Mutating a nanobody against Trichinella acyl carrier protein

The target was acyl carrier protein from Trichinella: MPHKLTKQEVEQRVLKVVKMFHRLQMVNDTNFTLDSHFVNDFGLDSLDHVELMLAVEEEFGIEIPDDEIEKLMTGVKLTNYVCKVKGVEN

The starting nanobody, numbered sequentially along its chain, was: QVKLQESGGGLVQPGESLTLSCAVSVRISDIKAMGWYRQAPGKQREMVASILKSGKTDYLDSVKGRFTVSRDNTKNTVKLQMNSLKPEDTAIYYCNAYFRIGGKMNSYWGQGTQVTVSS

Computed backbone of the complex, before any changes:
Amino acid sequence: MPHKLTKQEVEQRVLKVVKMFHRLQMVNDTNFTLDSHFVNDFGLDSLDHVELMLAVEEEFGIEIPDDEIEKLMTGVKLTNYVCKVKGVEN
Amino acid sequence: QVKLQESGGGLVQPGESLTLSCAVSVRISDIKAMGWYRQAPGKQREMVASILKSGKTDYLDSVKGRFTVSRDNTKNTVKLQMNSLKPEDTAIYYCNAYFRIGGKMNSYWGQGTQVTVSS
């Protein structure tokens, strides 16, 4: 049986992409959680946020429309969006 | 070879206007986002204005209402209209663009153009 993508796997890969993002590593903040807000908690500017979204696109092989980018401000929202697009249940 | 080239910088008096322009050297049909950063001596580079493929814009709070970013996708250019300039706007302004080639994200930067607002 081919491996099926799970919500937990999506969550872990989202966390990895976000934690390895170069602008967040420069902040040297160890308190990142899936509920952390990219702008309010970590100070990403809007082009940094776009670059992060492009890194998520590359990780999962998806395209994120601009209207969705505006809404995807936390790891939880990113996980839910990727699960929706990839057809992951639960 | 992709290049971004800024133009339109210069020396102006407070209250005057400048228009910066940024041209991409090749035609890029899937540009995701373009925008402007600035860096003053001794300070960190900061985003001034951005514009997405959809046309949605964002601005640094201190320039809202004074600066306007716009984009012409047919010419692959982005412009920054800077009105009511203040000495604190003095900086090198850099154009930045994000787009995907062959499934990989690419970021491109210009060489910068100096804007000086005399005190």

None of these binders was made or tested, and all structures and binding effects are predictions.

The first trial was S50G, in the binder's CDR2, where Ser50 packed against the target's Leu47. With S50G in place, the binder appeared in the prediction to underperform the starting design. Glycine only grazed the target's Ser46 and Leu47, so removing the side chain probably loosened the fit.

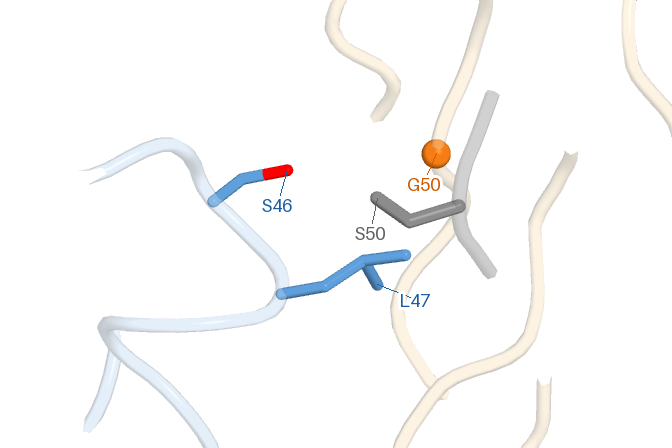
S50G near the target's Ser46 and Leu47, with the old side chain gray, the new one orange and target residues blue. Here and below, any dashes link polar atoms that lie close in one sampled model; a bond that most other predictions lack is treated as absent in the text.

Trial 2, N96W, replaced a CDR3 asparagine that lightly touched the target's Leu47. In this variant, predicted recognition was far poorer than in the starting design. No reliable binding position emerged, perhaps because the bulky indole had no room.

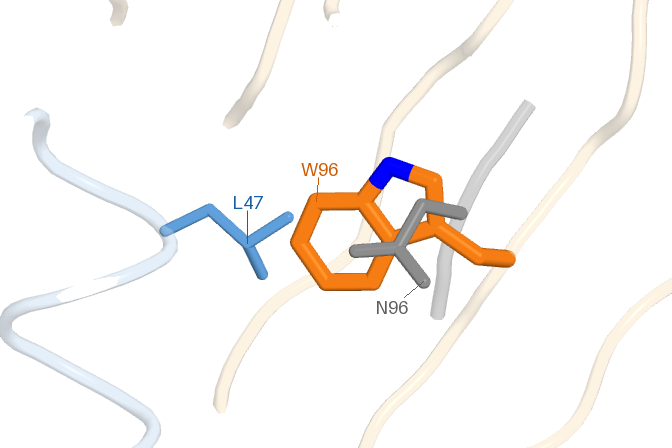
N96W beside the target's Leu47.

Trial 3, S50N, returned to the serine resting on the target's Leu47. The variant gave a large loss of predicted affinity. The model could not place the binder with confidence, and a larger polar group may have fitted badly against the leucine.

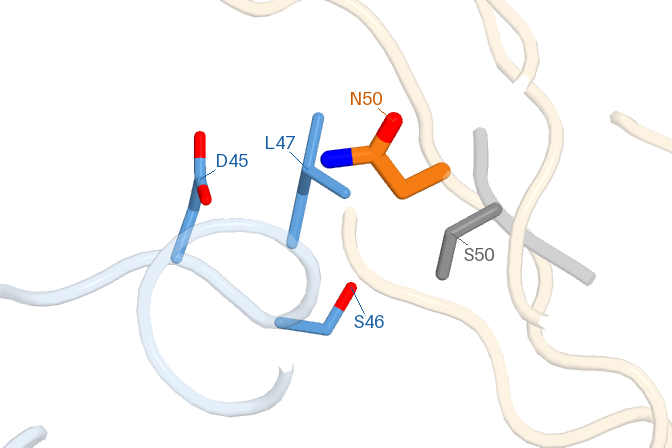
S50N with the target's Asp45, Ser46 and Leu47.

Trial 4 was Y98I. The binder's Tyr98 lay against the target's Leu47, Glu51 and Leu54 and hydrogen-bonded to Glu51. After Y98I, predicted affinity was higher, and this became the best design so far. Isoleucine gave up the hydrogen bond but packed on the target's Leu47 and Val50, while the binder's Asn96 settled against Leu47. A compact, branched hydrocarbon probably suited this nonpolar patch better than the ring.

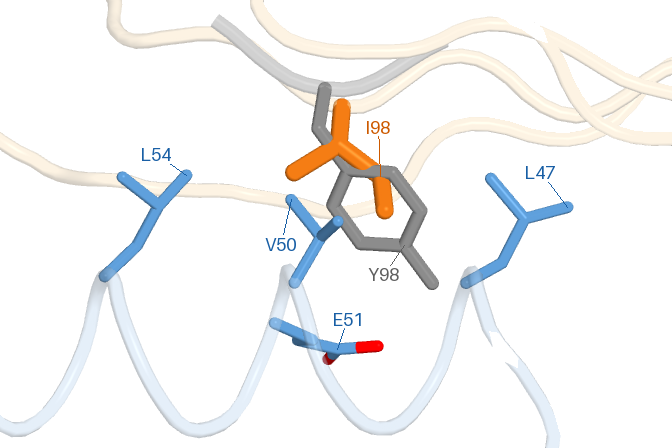
Y98I among the target's Leu47, Val50, Glu51 and Leu54.

Trial 5, K53R, changed a CDR2 lysine that was now only brushing the target's Asp66. Had it been adopted, the best design so far would merely have been matched in predicted binding, so lysine stayed. Arginine formed a salt bridge with Asp66, but such pairs often gain little when they must compete with water.

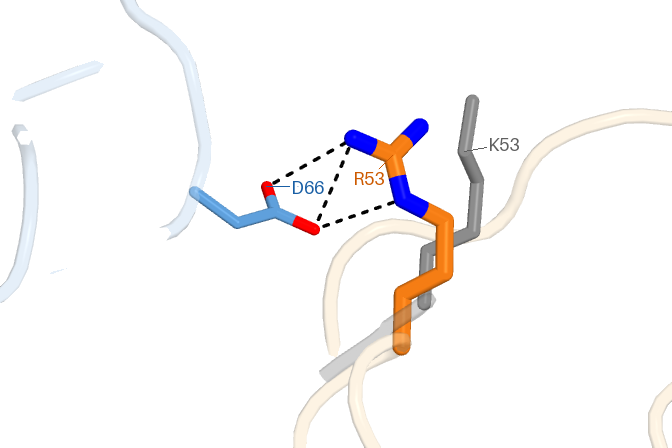
K53R near the target's Asp66.

Trial 6 was S50G/M105P. The binder's Ser50 packed on the target's Leu47, while its Met105 packed on Leu54 and made a backbone hydrogen bond to the target's Glu58. With both mutations in place, the binder was predicted to outbind the best design so far, and both were kept. Glycine made only faint contact and proline none that lasted, but the binder's Lys32, Ala33 and Lys53 gained contacts with the target's Val50, Leu47 and Asp66, respectively. Proline may have stiffened CDR3, though this trial could not separate the two effects.

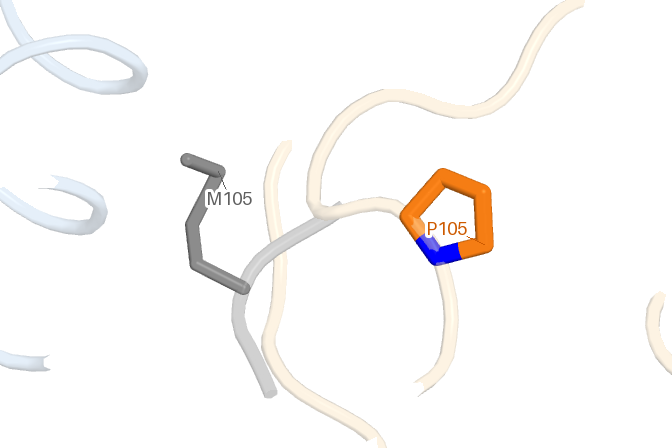
M105P, with the old binder laid onto the new pose and no target residue close enough to draw.

Trial 7 repeated K53R, with the lysine now salt-bridged to the target's Asp66. Predicted recognition in this variant equalled that of the best design so far, which was retained. Arginine kept the bridge and added packing, suggesting that either positive side chain would serve.

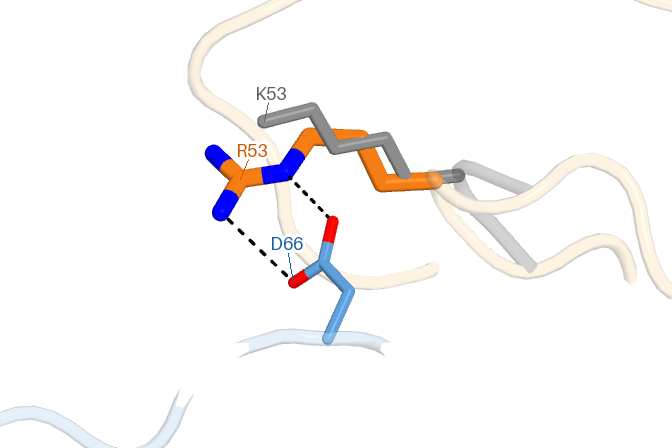
K53R beside the target's Asp66.

Trial 8, G50S, restored serine where glycine grazed the target's Ser46 and Leu47. The result was parity in predicted affinity, and glycine stayed. Serine packed on Leu47 again, as the binder's Ala33 lost that contact. Since glycine was dispensable here, the gain in trial 6 probably came from M105P.

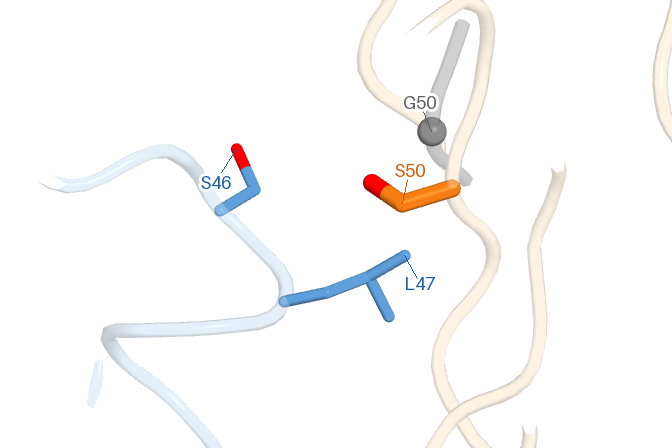
G50S with the target's Ser46 and Leu47.

Trial 9 was L52G/S107Y. The binder's Leu52 packed on the target's Glu70, and its Ser107 just reached Glu51. After these mutations, predicted affinity was far lower. Glycine lost steady contact, while tyrosine packed on the target's Glu51. Lost support in CDR2 or added bulk in CDR3 could have been responsible.

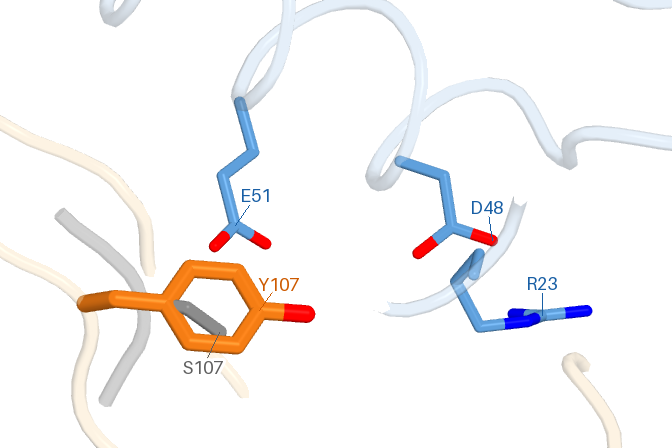
S107Y near the target's Arg23, Asp48 and Glu51.

Trial 10 was R100E/S107G. The binder's Arg100 packed on the target's Leu54, hydrogen-bonded to its backbone and formed a salt bridge with Glu57; the binder's Ser107 skimmed Glu51. Had the pair been adopted, predicted binding would have fallen below that of the best design so far. Glutamate kept only slight contact with the target's Leu54, and glycine still skimmed Glu51. Placing a negative charge near target glutamates was a plausible cause, though it was not isolated.

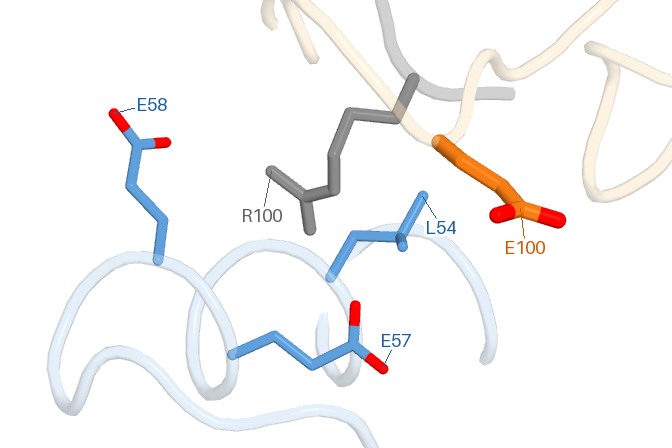
R100E with the target's Leu54, Glu57 and Glu58.

Trial 11, R100Y/N106M, replaced the same arginine, which held the target's Leu54 and Glu57, and an asparagine with no stable contact. With these in place, the binder appeared in the prediction to fall far short of the best design so far. Tyrosine preserved the Leu54 contacts but offered Glu57 only a neutral hydrogen bond, and methionine found no lasting partner. The missing charge may have mattered, as may an altered loop.

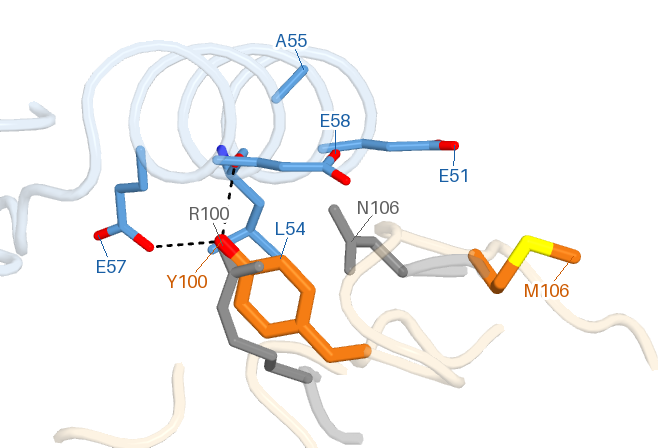
R100Y/N106M near the target's Glu51, Leu54, Glu57 and Glu58.

Trial 12 was K32R/G35R, in CDR1. The binder's Lys32 lay across the target's Val50 and Leu54 and paired with Asp66, while its Gly35 was at the fringe of Leu47. In this variant, predicted recognition was far poorer. No dependable complex formed in the model. Arginine in place of glycine could have crowded the interface, but either mutation might have contributed.

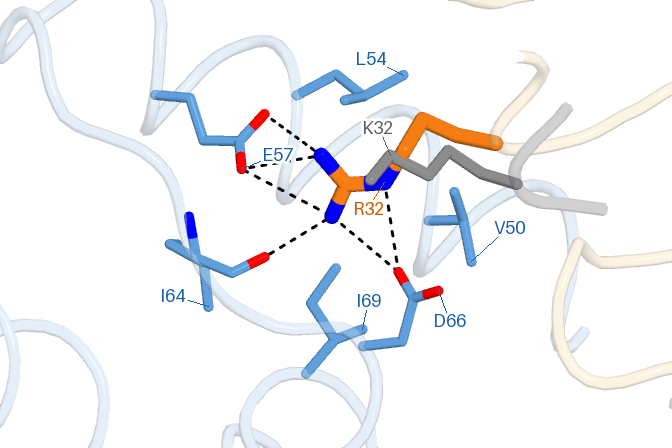
K32R among the target's Val50, Leu54, Glu57 and Asp66.

Trial 13, I101L, changed a CDR3 residue with no steady hold on the target. The variant gave a gain in predicted affinity and became the best design so far. Leucine also stayed clear of the target, but the binder's Arg100 now packed on the target's Glu58, and its Asn106 hydrogen-bonded to that glutamate. The benefit was probably indirect, through the shape of the loop.

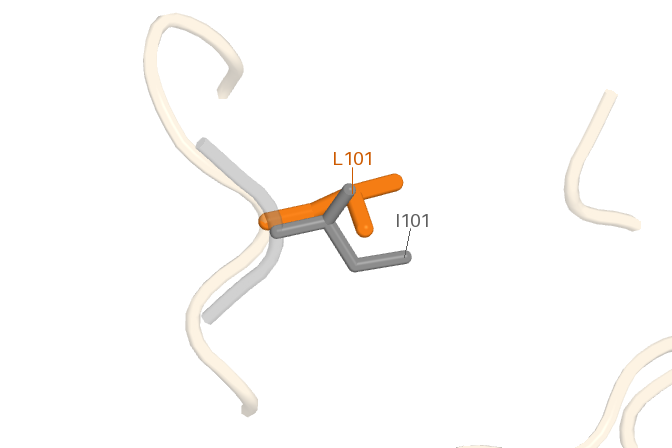
I101L, with no target residue close enough to draw.

Trial 14 was G50D/R100E. The binder's Gly50 grazed the target's Ser46 and Leu47, and its Arg100 now bridged both Glu57 and Glu58. After these mutations, predicted affinity was far lower. The binder had no trustworthy placement, consistent with two added negative charges facing an acidic surface.

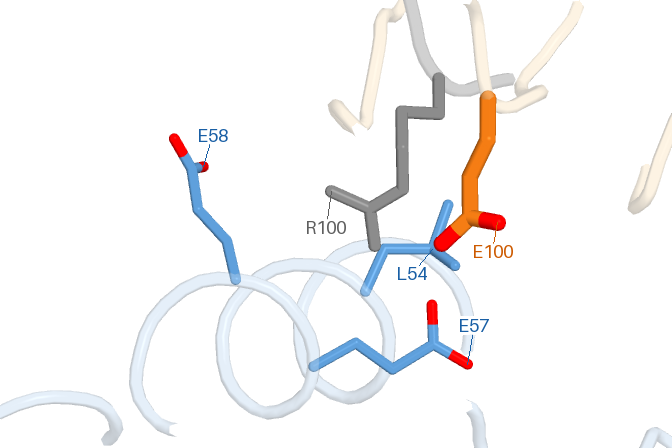
R100E beside the target's Leu54, Glu57 and Glu58.

Trial 15, S107K, lengthened the serine at the edge of the target's Glu51. Had it been adopted, the binder would have been predicted to trail the best design so far. Lysine packed on the target's Leu47 and Glu51 and formed salt bridges with Asp48 and Glu51. However, the binder's Arg100 lost the target's Glu58, and its Asn106 came off Leu54. The new bridges may have drawn CDR3 out of a better arrangement.

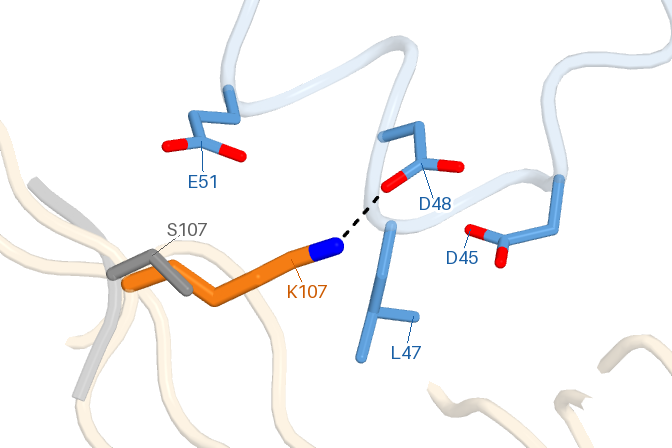
S107K with the target's Asp45, Leu47, Asp48 and Glu51.

Trial 16 was I98V/S107N. The binder's Ile98 packed on the target's Leu47, Val50 and Glu51, and its Ser107 lightly touched Glu51. With both in place, the binder appeared in the prediction to underperform the best design so far. Valine kept the same partners and asparagine packed on Glu51, but the binder's Asn106 lost the target's Leu54 and Glu58. Either thinner packing or a shifted loop could explain the loss.

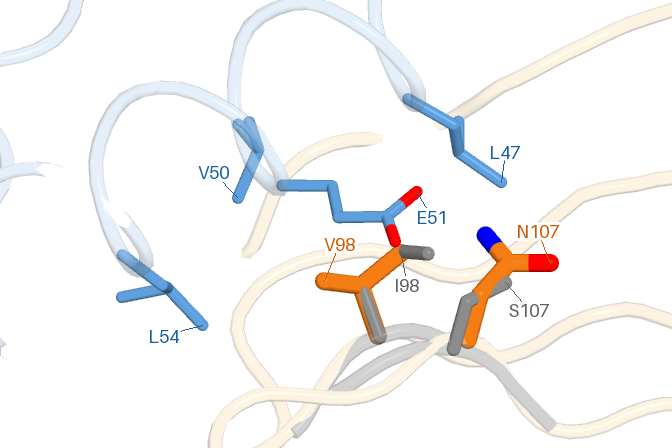
I98V/S107N among the target's Leu47, Val50, Glu51 and Leu54.

Trial 17, N96G, removed a side chain packed against the target's Leu47. In this variant, predicted recognition was far poorer. Glycine scarcely reached the leucine, and the binder's Asp58 lost its hydrogen bond to the target's Ser46. Together with N96W, this suggested a space that needed a medium-sized side chain.

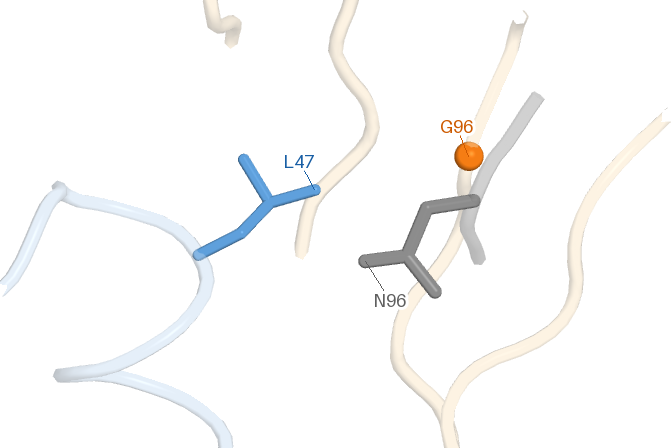
N96G next to the target's Leu47.

Trial 18 applied K53R again to the lysine paired with the target's Asp66. The variant showed parity in predicted affinity and was not kept. Arginine retained the bridge and added packing, and once more the two basic residues seemed interchangeable.

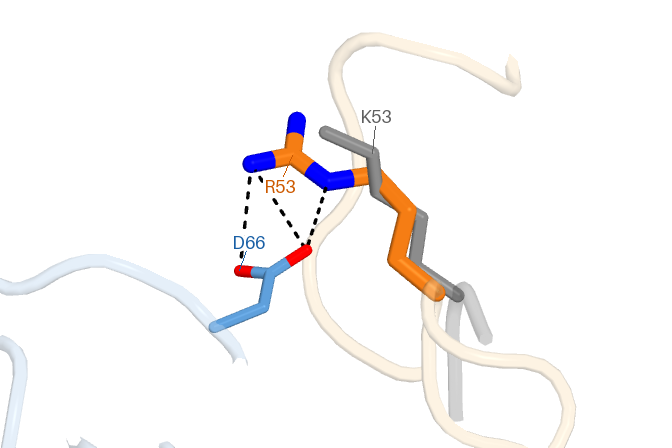
K53R with the target's Asp66.

Trial 19, D58S, shortened a CDR2 aspartate that packed on and hydrogen-bonded to the target's Ser46. After D58S, predicted affinity was about the same, and aspartate stayed. Serine kept only the hydrogen bond, which may have been all this position needed.

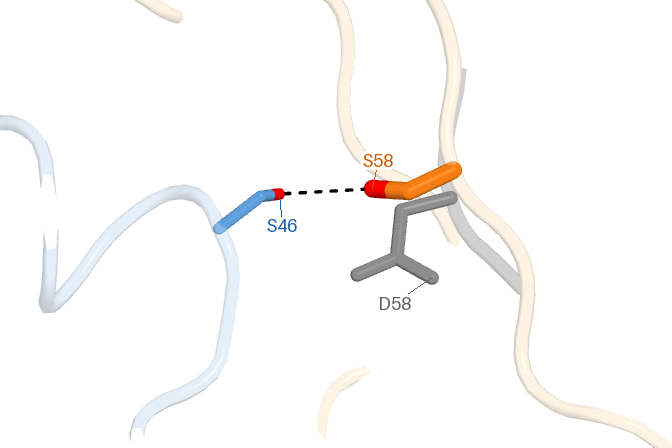
D58S beside the target's Ser46.

The best design overall carried S50G/Y98I/I101L/M105P and was predicted to bind far better than the start, with a confidently modelled interface: QVKLQESGGGLVQPGESLTLSCAVSVRISDIKAMGWYRQAPGKQREMVAGILKSGKTDYLDSVKGRFTVSRDNTKNTVKLQMNSLKPEDTAIYYCNAIFRLGGKPNSYWGQGTQVTVSS

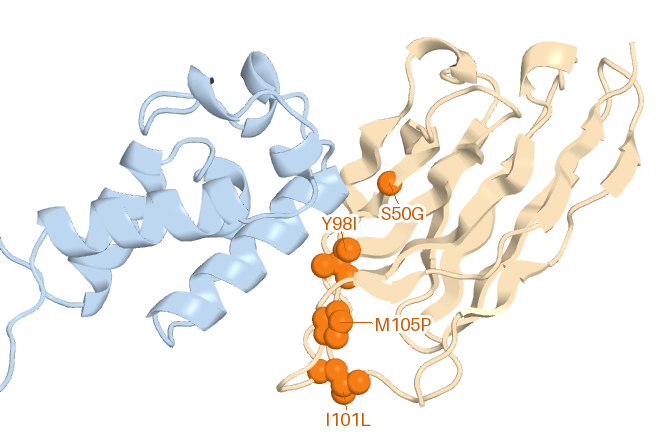
The whole final complex, with the target pale blue, the binder pale orange and side chains that differ from the start as orange spheres.

For this target, the predictions favored close packing on its Leu47, Val50 and Leu54, with positive charges facing the surrounding acids. On the binder, that meant isoleucine at 98, a medium-sized asparagine at 96, Ala33 alongside, and only glycine or serine at 50. The binder's Lys32 and either lysine or arginine at 53 met the target's Asp66, while its Arg100 engaged Glu57 and Glu58, helped by Asn106. The binder's Tyr37 and Met47 covered the target's Asp45, and aspartate or serine at binder position 58 hydrogen-bonded to Ser46. Leu101, and probably Pro105, helped the binder without steady target contact.

The predictions argued against much larger or smaller residues at binder position 96 and anything beyond serine in size at 50. Replacing Arg100, Leu52, Lys32 or Gly35 was also disfavored, though only in paired mutations. No replacement of Ser107 helped, even one that added salt bridges, so the models favored new contacts only with care for those that CDR3 already made.